The target is a beta-glucosidase from Brevibacterium aurantiacum, or possibly one domain of it. The binder is a 114-residue nanobody, numbered sequentially rather than by an antibody scheme.

Target sequence: MQVDGDEVHLPIDRYSTMGDALANPKSGPVLREQLESQSGAADELSGILPDGVPMETLLNSLPLGQMSMIAGDAFTPGMLDDTIELANSDQE

Starting nanobody: QVQLVESGGGLVQAEGSLRLSCLVSGDFSNYFSMGWYRQAPGKQREFVARIFNLGVTDYADSVRGRFTISKDNSKKTLYLQMGSLQPEDTAVYYCRLNDRGTYWGQGTQVTVSS

The site is largely helical, spanning target residues P29 to Q34 and G78 to L86, with loop residues such as D73 and Q91 nearby. It mixes hydrophobic side chains with acidic ones. Every structure and outcome here comes from a prediction model, with nothing measured. Each candidate is built on the baseline, the best design so far.

## Candidate 1

N53Y replaces a CDR2 asparagine that has no steady contact with the target. Would this make a stronger or a weaker binder?

Result: Stronger, the model suggests, so N53Y enters the baseline. The tyrosine packs against target E33, probably because its longer side chain spans a gap that asparagine cannot.

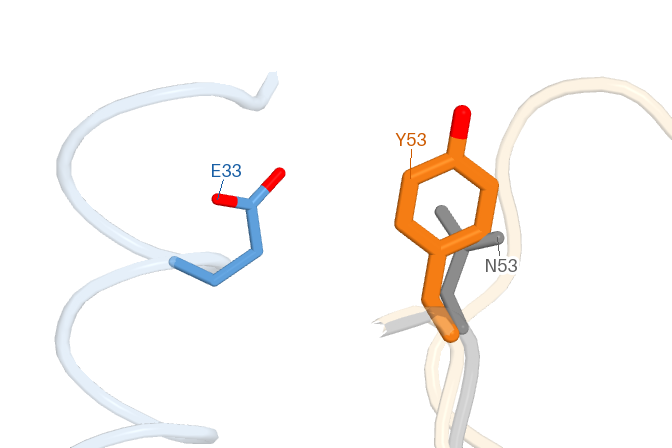
N53Y beside target E33, with the old side chain gray, the new one orange and the target blue. Only one of the repeated predictions is pictured each time, with dashes for its possible hydrogen bonds; only those that persist from model to model count as bonds in the text.

## Candidate 2

In R50D/D58F/Y59H/N98L, binder R50 forms salt bridges with target D82 and E85, D58 touches target L86, and N98 hydrogen-bonds to target G78 and D82. Binder Y59 has no steady partner. Does this bind more strongly than the baseline?

Result: No, it is predicted to be far weaker. The nanobody adopts a different pose, with F58 against a patch including target R14, Y15 and M69. Putting an acid opposite two acids plausibly disfavors the original site.

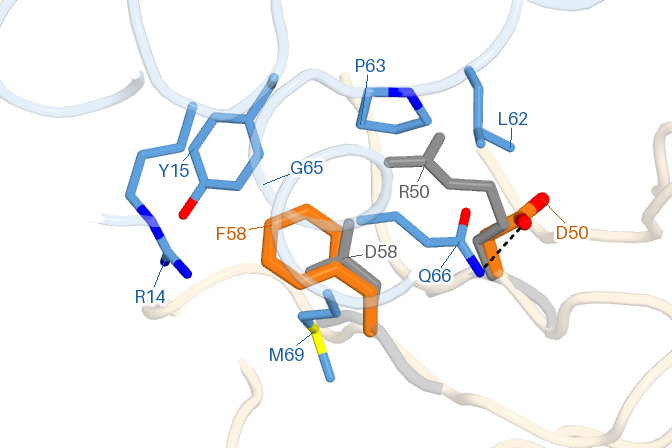
D58F and R50D near target R14, Y15, Q66 and M69, with the old binder laid onto the new pose.

## Candidate 3

F32T replaces a CDR1 ring that rests on target L31, Q34, M79 and D82. Does it improve, impair or maintain binding?

Result: It likely impairs binding severely. The model cannot place the nanobody reliably. Threonine is presumably too small to bridge the two helical stretches.

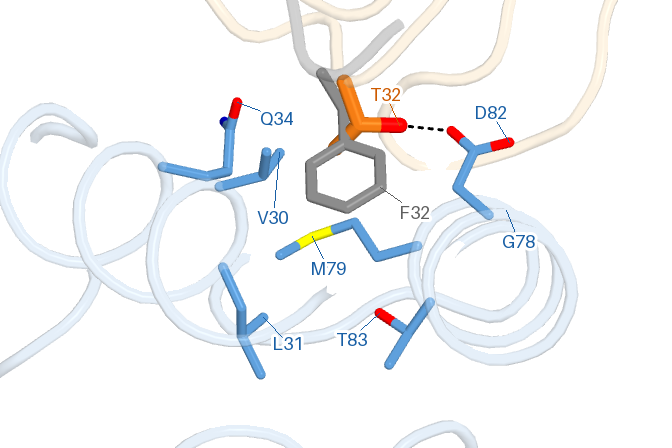
F32T among target L31, Q34, M79 and D82.

## Candidate 4

F32P/R50T/F52Y/N98W changes that ring, the salt-bridging arginine and the hydrogen-bonding asparagine, plus binder F52, which lies on target V30, D82 and L86. Harmful or helpful?

Result: Very harmful, by prediction, with no convincing complex. Four central contacts change together, so the blame cannot be divided.

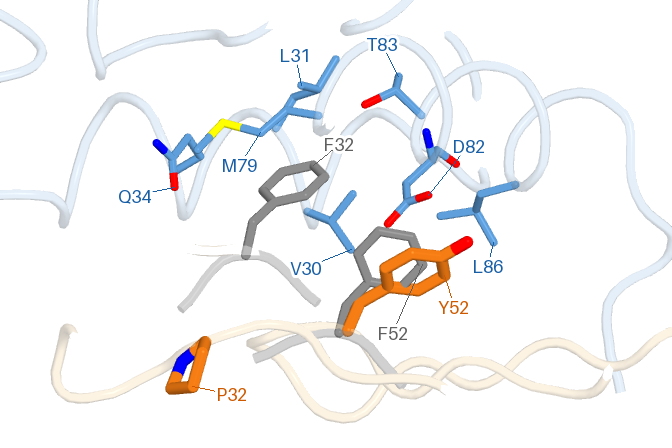
F52Y and F32P near target V30, M79 and L86, laid onto the earlier pose.

## Candidate 5

R50K changes the kind of positive charge facing target D82 and E85. What is the binding outcome?

Result: A large predicted reduction. Yet lysine keeps both salt bridges, and binder F32 gains target V30. The contacts do not explain the drop.

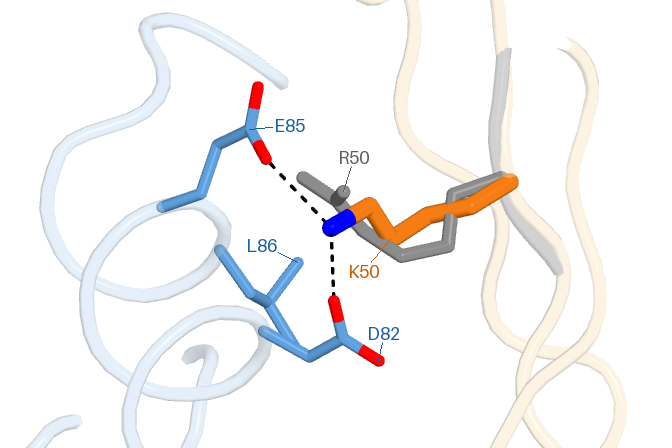
R50K beside target D82, E85 and L86.

## Candidate 6

F32Y/S33N/Y53R/L54G alters the CDR1 ring and binder S33, which hydrogen-bonds to target D82. Binder Y53 and L54 both touch target E33, and L54 also meets P29. Stronger or weaker?

Result: Much weaker, it seems, with no dependable pose. Glycine removes a packing side chain and tyrosine brings a hydroxyl to a partly hydrophobic spot, but neither is tested alone.

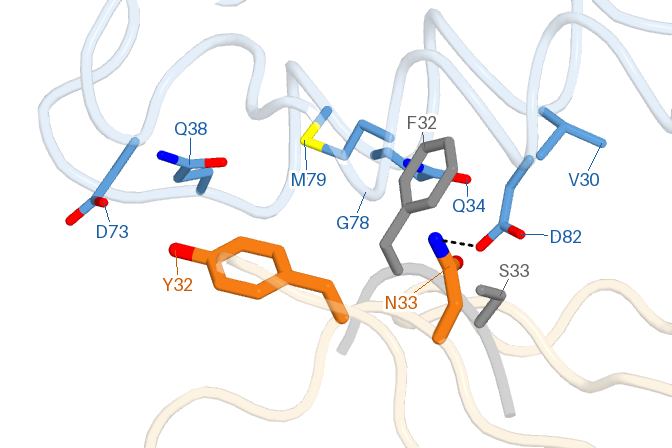
F32Y and S33N near target Q34, M79 and D82.

## Candidate 7

N30R lengthens a CDR1 residue that only grazes target Q38. Is this a stronger binder than the baseline?

Result: No, it is modelled as about equivalent and is not kept. Arginine merely brushes target E33 and S37, suggesting that this position is peripheral.

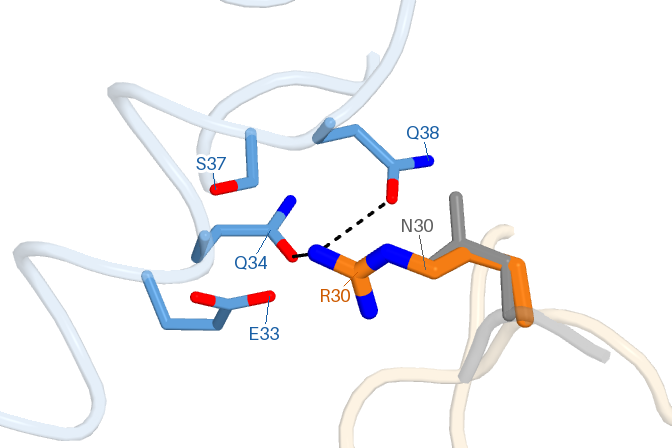
N30R near target E33, S37 and Q38.

## Candidate 8

F32D puts an acid where the ring meets target L31, Q34, M79 and D82. Is binding improved, impaired or maintained?

Result: Likely impaired, and badly. No credible pose emerges. As with threonine, the ring's packing surface is gone, and target D82 may also repel the new charge.

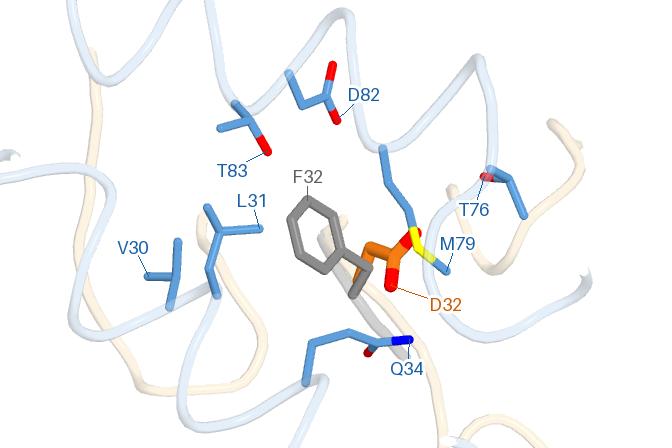
F32D near target L31, M79 and D82, laid onto the earlier pose.

## Candidate 9

D99M replaces a CDR3 acid in faint contact with target T76 and M79. Is it harmful or helpful?

Result: Apparently very harmful to predicted binding. The pose shifts, leaving methionine just within reach of target A42 and D43. The old contacts are too slight to explain this, though loop shape could matter.

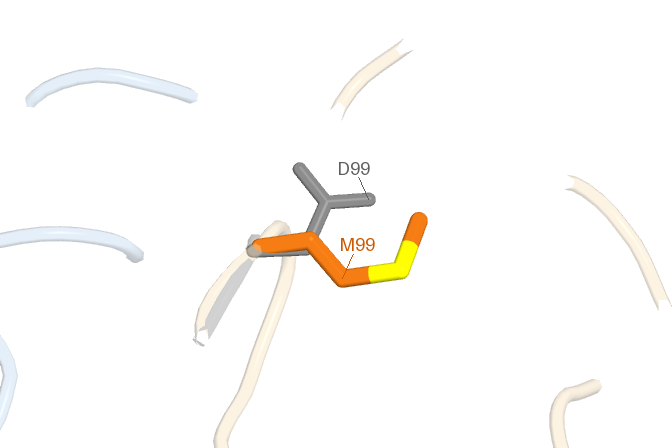
D99M, with the old binder laid onto the new pose and no target residue close enough to draw.

## Candidate 10

F32L/Y53L/D58S/N98A shrinks the CDR1 ring and the binder residues touching target E33, L86 and the G78/D82 pair. What happens to binding?

Result: A steep computed reduction, without a trustworthy pose. Losing packing and the N98 hydrogen bonds together probably leaves too little to hold the site.

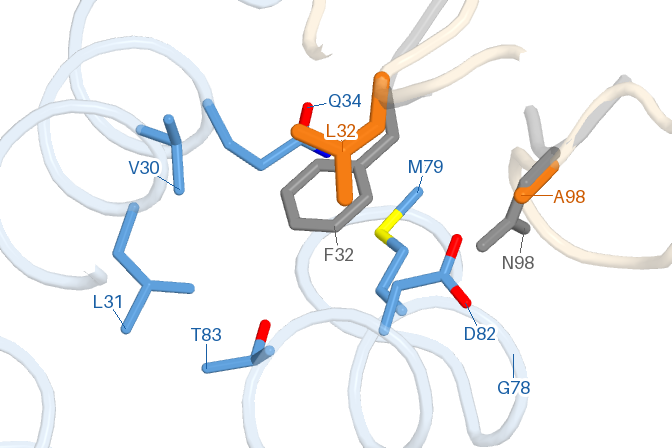
F32L and N98A near target G78, M79 and D82, laid onto the earlier pose.

## Candidate 11

Y59D swaps a CDR2 tyrosine with no lasting target contact for an acid. Would it be stronger or weaker?

Result: Neither; it looks equivalent in the model, and the baseline stays. Aspartate finds no partner either, which probably explains the tolerance.

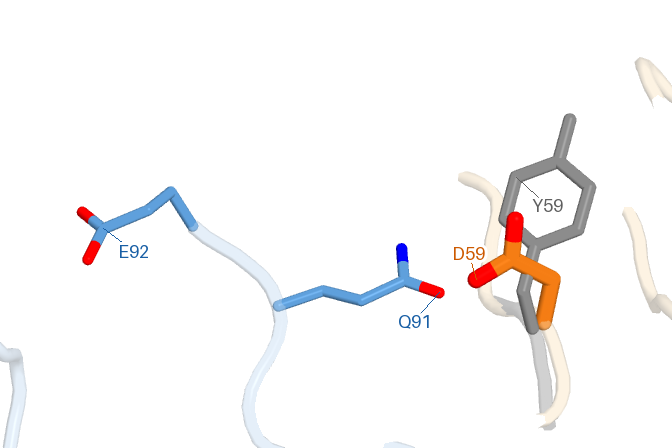
Y59D near target Q91 and E92.

## Candidate 12

R50K/D58L/D99N/R100K changes the binder residues facing target D82/E85, L86 and T76/M79, along with R100, which forms a salt bridge with target D73. Is it stronger than the baseline?

Result: Yes, it is predicted to be stronger, and all four replacements carry forward. L58 packs on target E85, L86 and Q91. K50 keeps both salt bridges, while K100 touches D73 without one. Binder F32 gains target V30, and binder D61 no longer sits close to the like-charged target D90.

Removing two acids may suit this acidic surface, though no replacement can be credited individually. R50K fares poorly alone, so its effect evidently depends on its company.

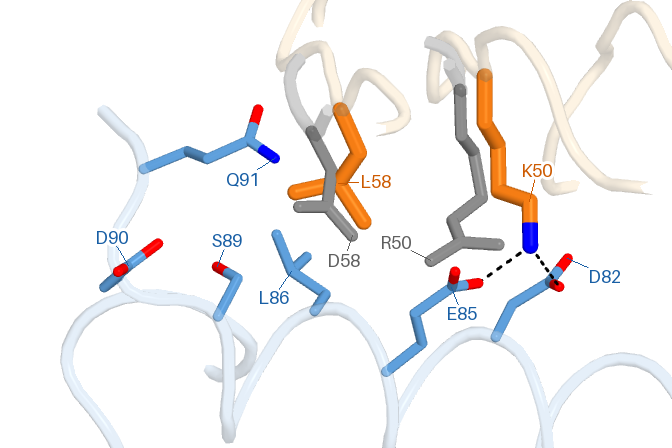
D58L and R50K beside target D82, E85, L86 and Q91.

## Candidate 13

F32W/S33T/Y53W/N99M enlarges the rings on target M79 and E33, the serine bonded to target D82, and the residue skimming T76. Does it improve, impair or maintain binding?

Result: It likely impairs binding greatly. W32 reaches target L35 but loses V30, and W53 moves to Q34. Binder K50 stops packing on target D82, L54 leaves target P29, and binder D61 nears target D90 again. The added bulk may disturb the surrounding fit.

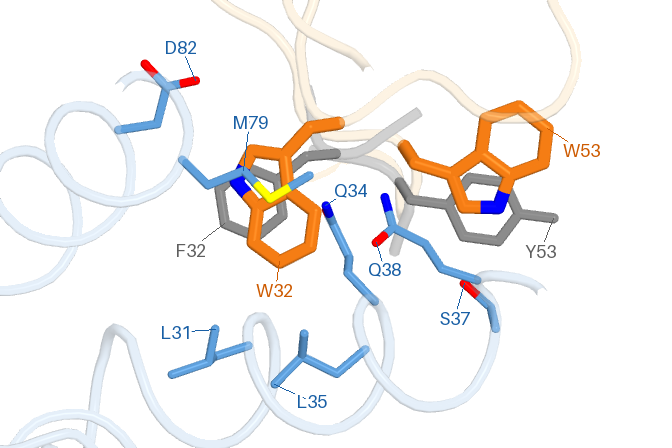
F32W and Y53W near target L31, Q34, L35 and M79.

## Candidate 14

In N30K/V56K/N99G/G101E, binder V56 packs on target V30 and L86. Binder N30 and N99 make only glancing contacts, and G101 has no steady one. Harmful or helpful?

Result: Helpful, according to the model, and this becomes the baseline. K56 keeps target V30, while the other three remain marginal or out of contact. Binder Y53 now also packs on target V30 and Q34 and hydrogen-bonds to Q34. That closer fit may outweigh what is lost: binder L54 leaves target E33, and both K56 and L58 lose L86. Which replacement drives this is unresolved.

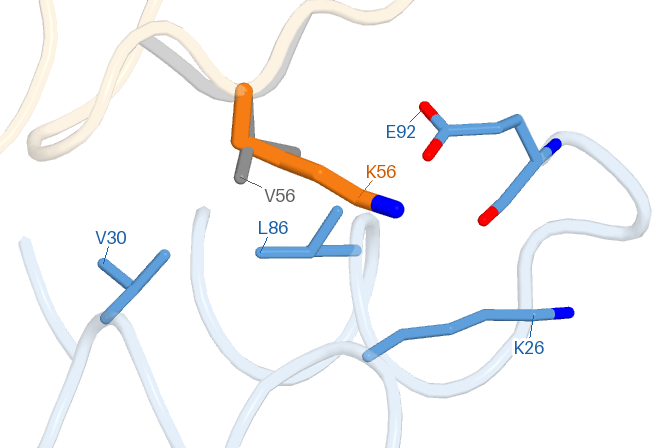
V56K near target K26, V30, L86 and E92.

## Candidate 15

L58Y puts a ring where leucine meets target E85 and Q91. What is the binding outcome?

Result: A large modelled reduction. Tyrosine adds target S89, and binder K100 gains a salt bridge to D73, but Y53 and K56 both lose target V30. The larger ring may nudge CDR2 off that hydrophobic residue.

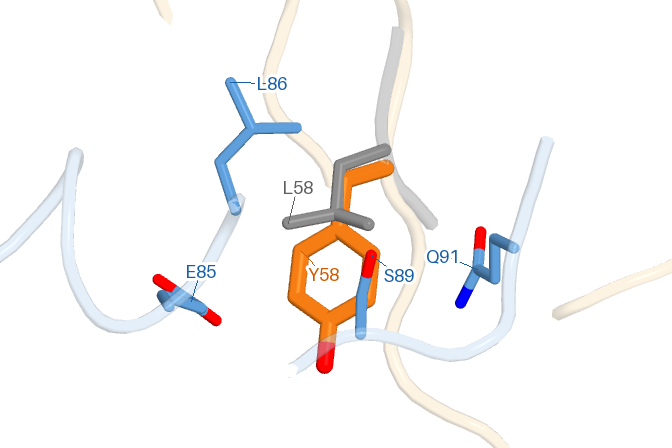
L58Y beside target E85, S89 and Q91.

## Candidate 16

F32L/F52L/L58D/Y59F changes both rings around target V30 and D82, the leucine on target E85, and binder Y59, whose backbone now hydrogen-bonds to target Q91. Stronger or weaker?

Result: Far weaker, it seems, with no reliable placement. Leucines may underfill the space the rings occupy, and an acid returns near target E85.

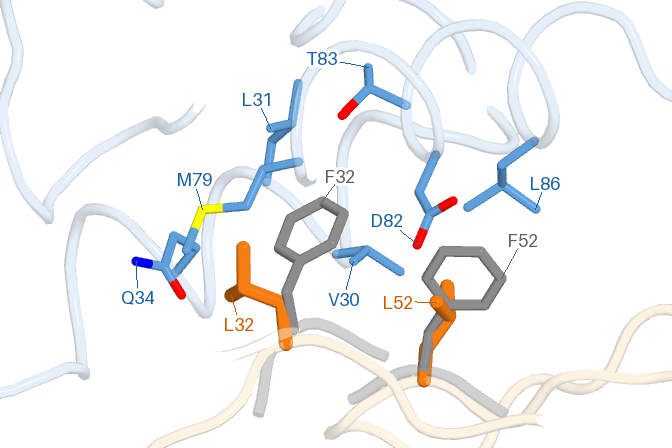
F32L and F52L near target V30, M79 and L86, laid onto the earlier pose.

## Candidate 17

F32H/T57D/L58I/K100A replaces the CDR1 ring, a threonine grazing target Q91, the leucine on E85 and Q91, and the lysine on target D73. Does it outbind the baseline?

Result: No, predicted binding is much weaker, and the pose is uncertain. A more polar ring and a more negative binder are both plausible causes.

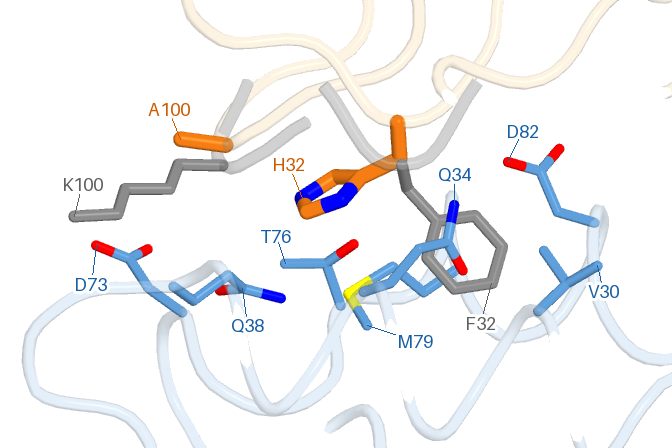
F32H and K100A near target Q34, D73, M79 and D82.

## What the target wants

The best design is candidate 14, predicted to be far better than the start, with a confidently modelled interface.

Final sequence: QVQLVESGGGLVQAEGSLRLSCLVSGDFSKYFSMGWYRQAPGKQREFVAKIFYLGKTLYADSVRGRFTISKDNSKKTLYLQMGSLQPEDTAVYYCRLNGKETYWGQGTQVTVSS

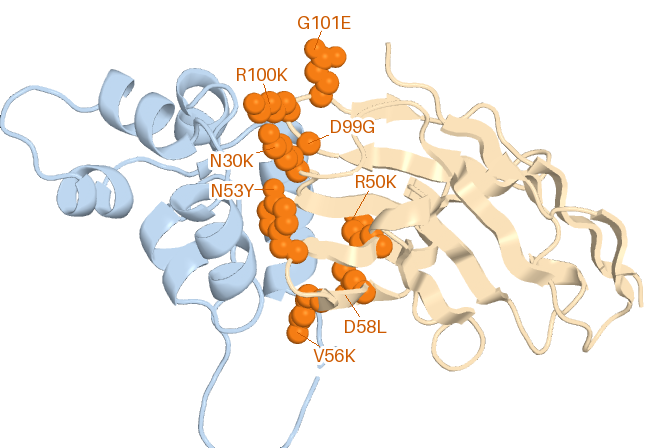
The final complex, with the target pale blue, the binder pale orange and side chains that differ from the start as orange spheres.

The predictions favor phenylalanine at binder position 32, against target V30, L31, Q34, M79 and D82. Every candidate replacing it fares far worse, although only threonine and aspartate are tested alone. Binder F52 extends the packing to target L86, and tyrosine at 53 is the one replacement that helps by itself.

Target D82 is the polar hub, with hydrogen bonds from binder S33 and N98 and salt bridges from K50 and R96. The favored design keeps a positive charge at 50, lysine at 100 beside target D73, and leucine rather than tyrosine at 58. Binder positions 30 and 59 look more tolerant.

The predictions argue against shrinking the central rings, adding bulk at several positions at once, placing acids opposite target D82 and E85, or putting methionine at 99. They also counsel judging replacements in context, since lysine at 50 is costly alone yet belongs to the best design.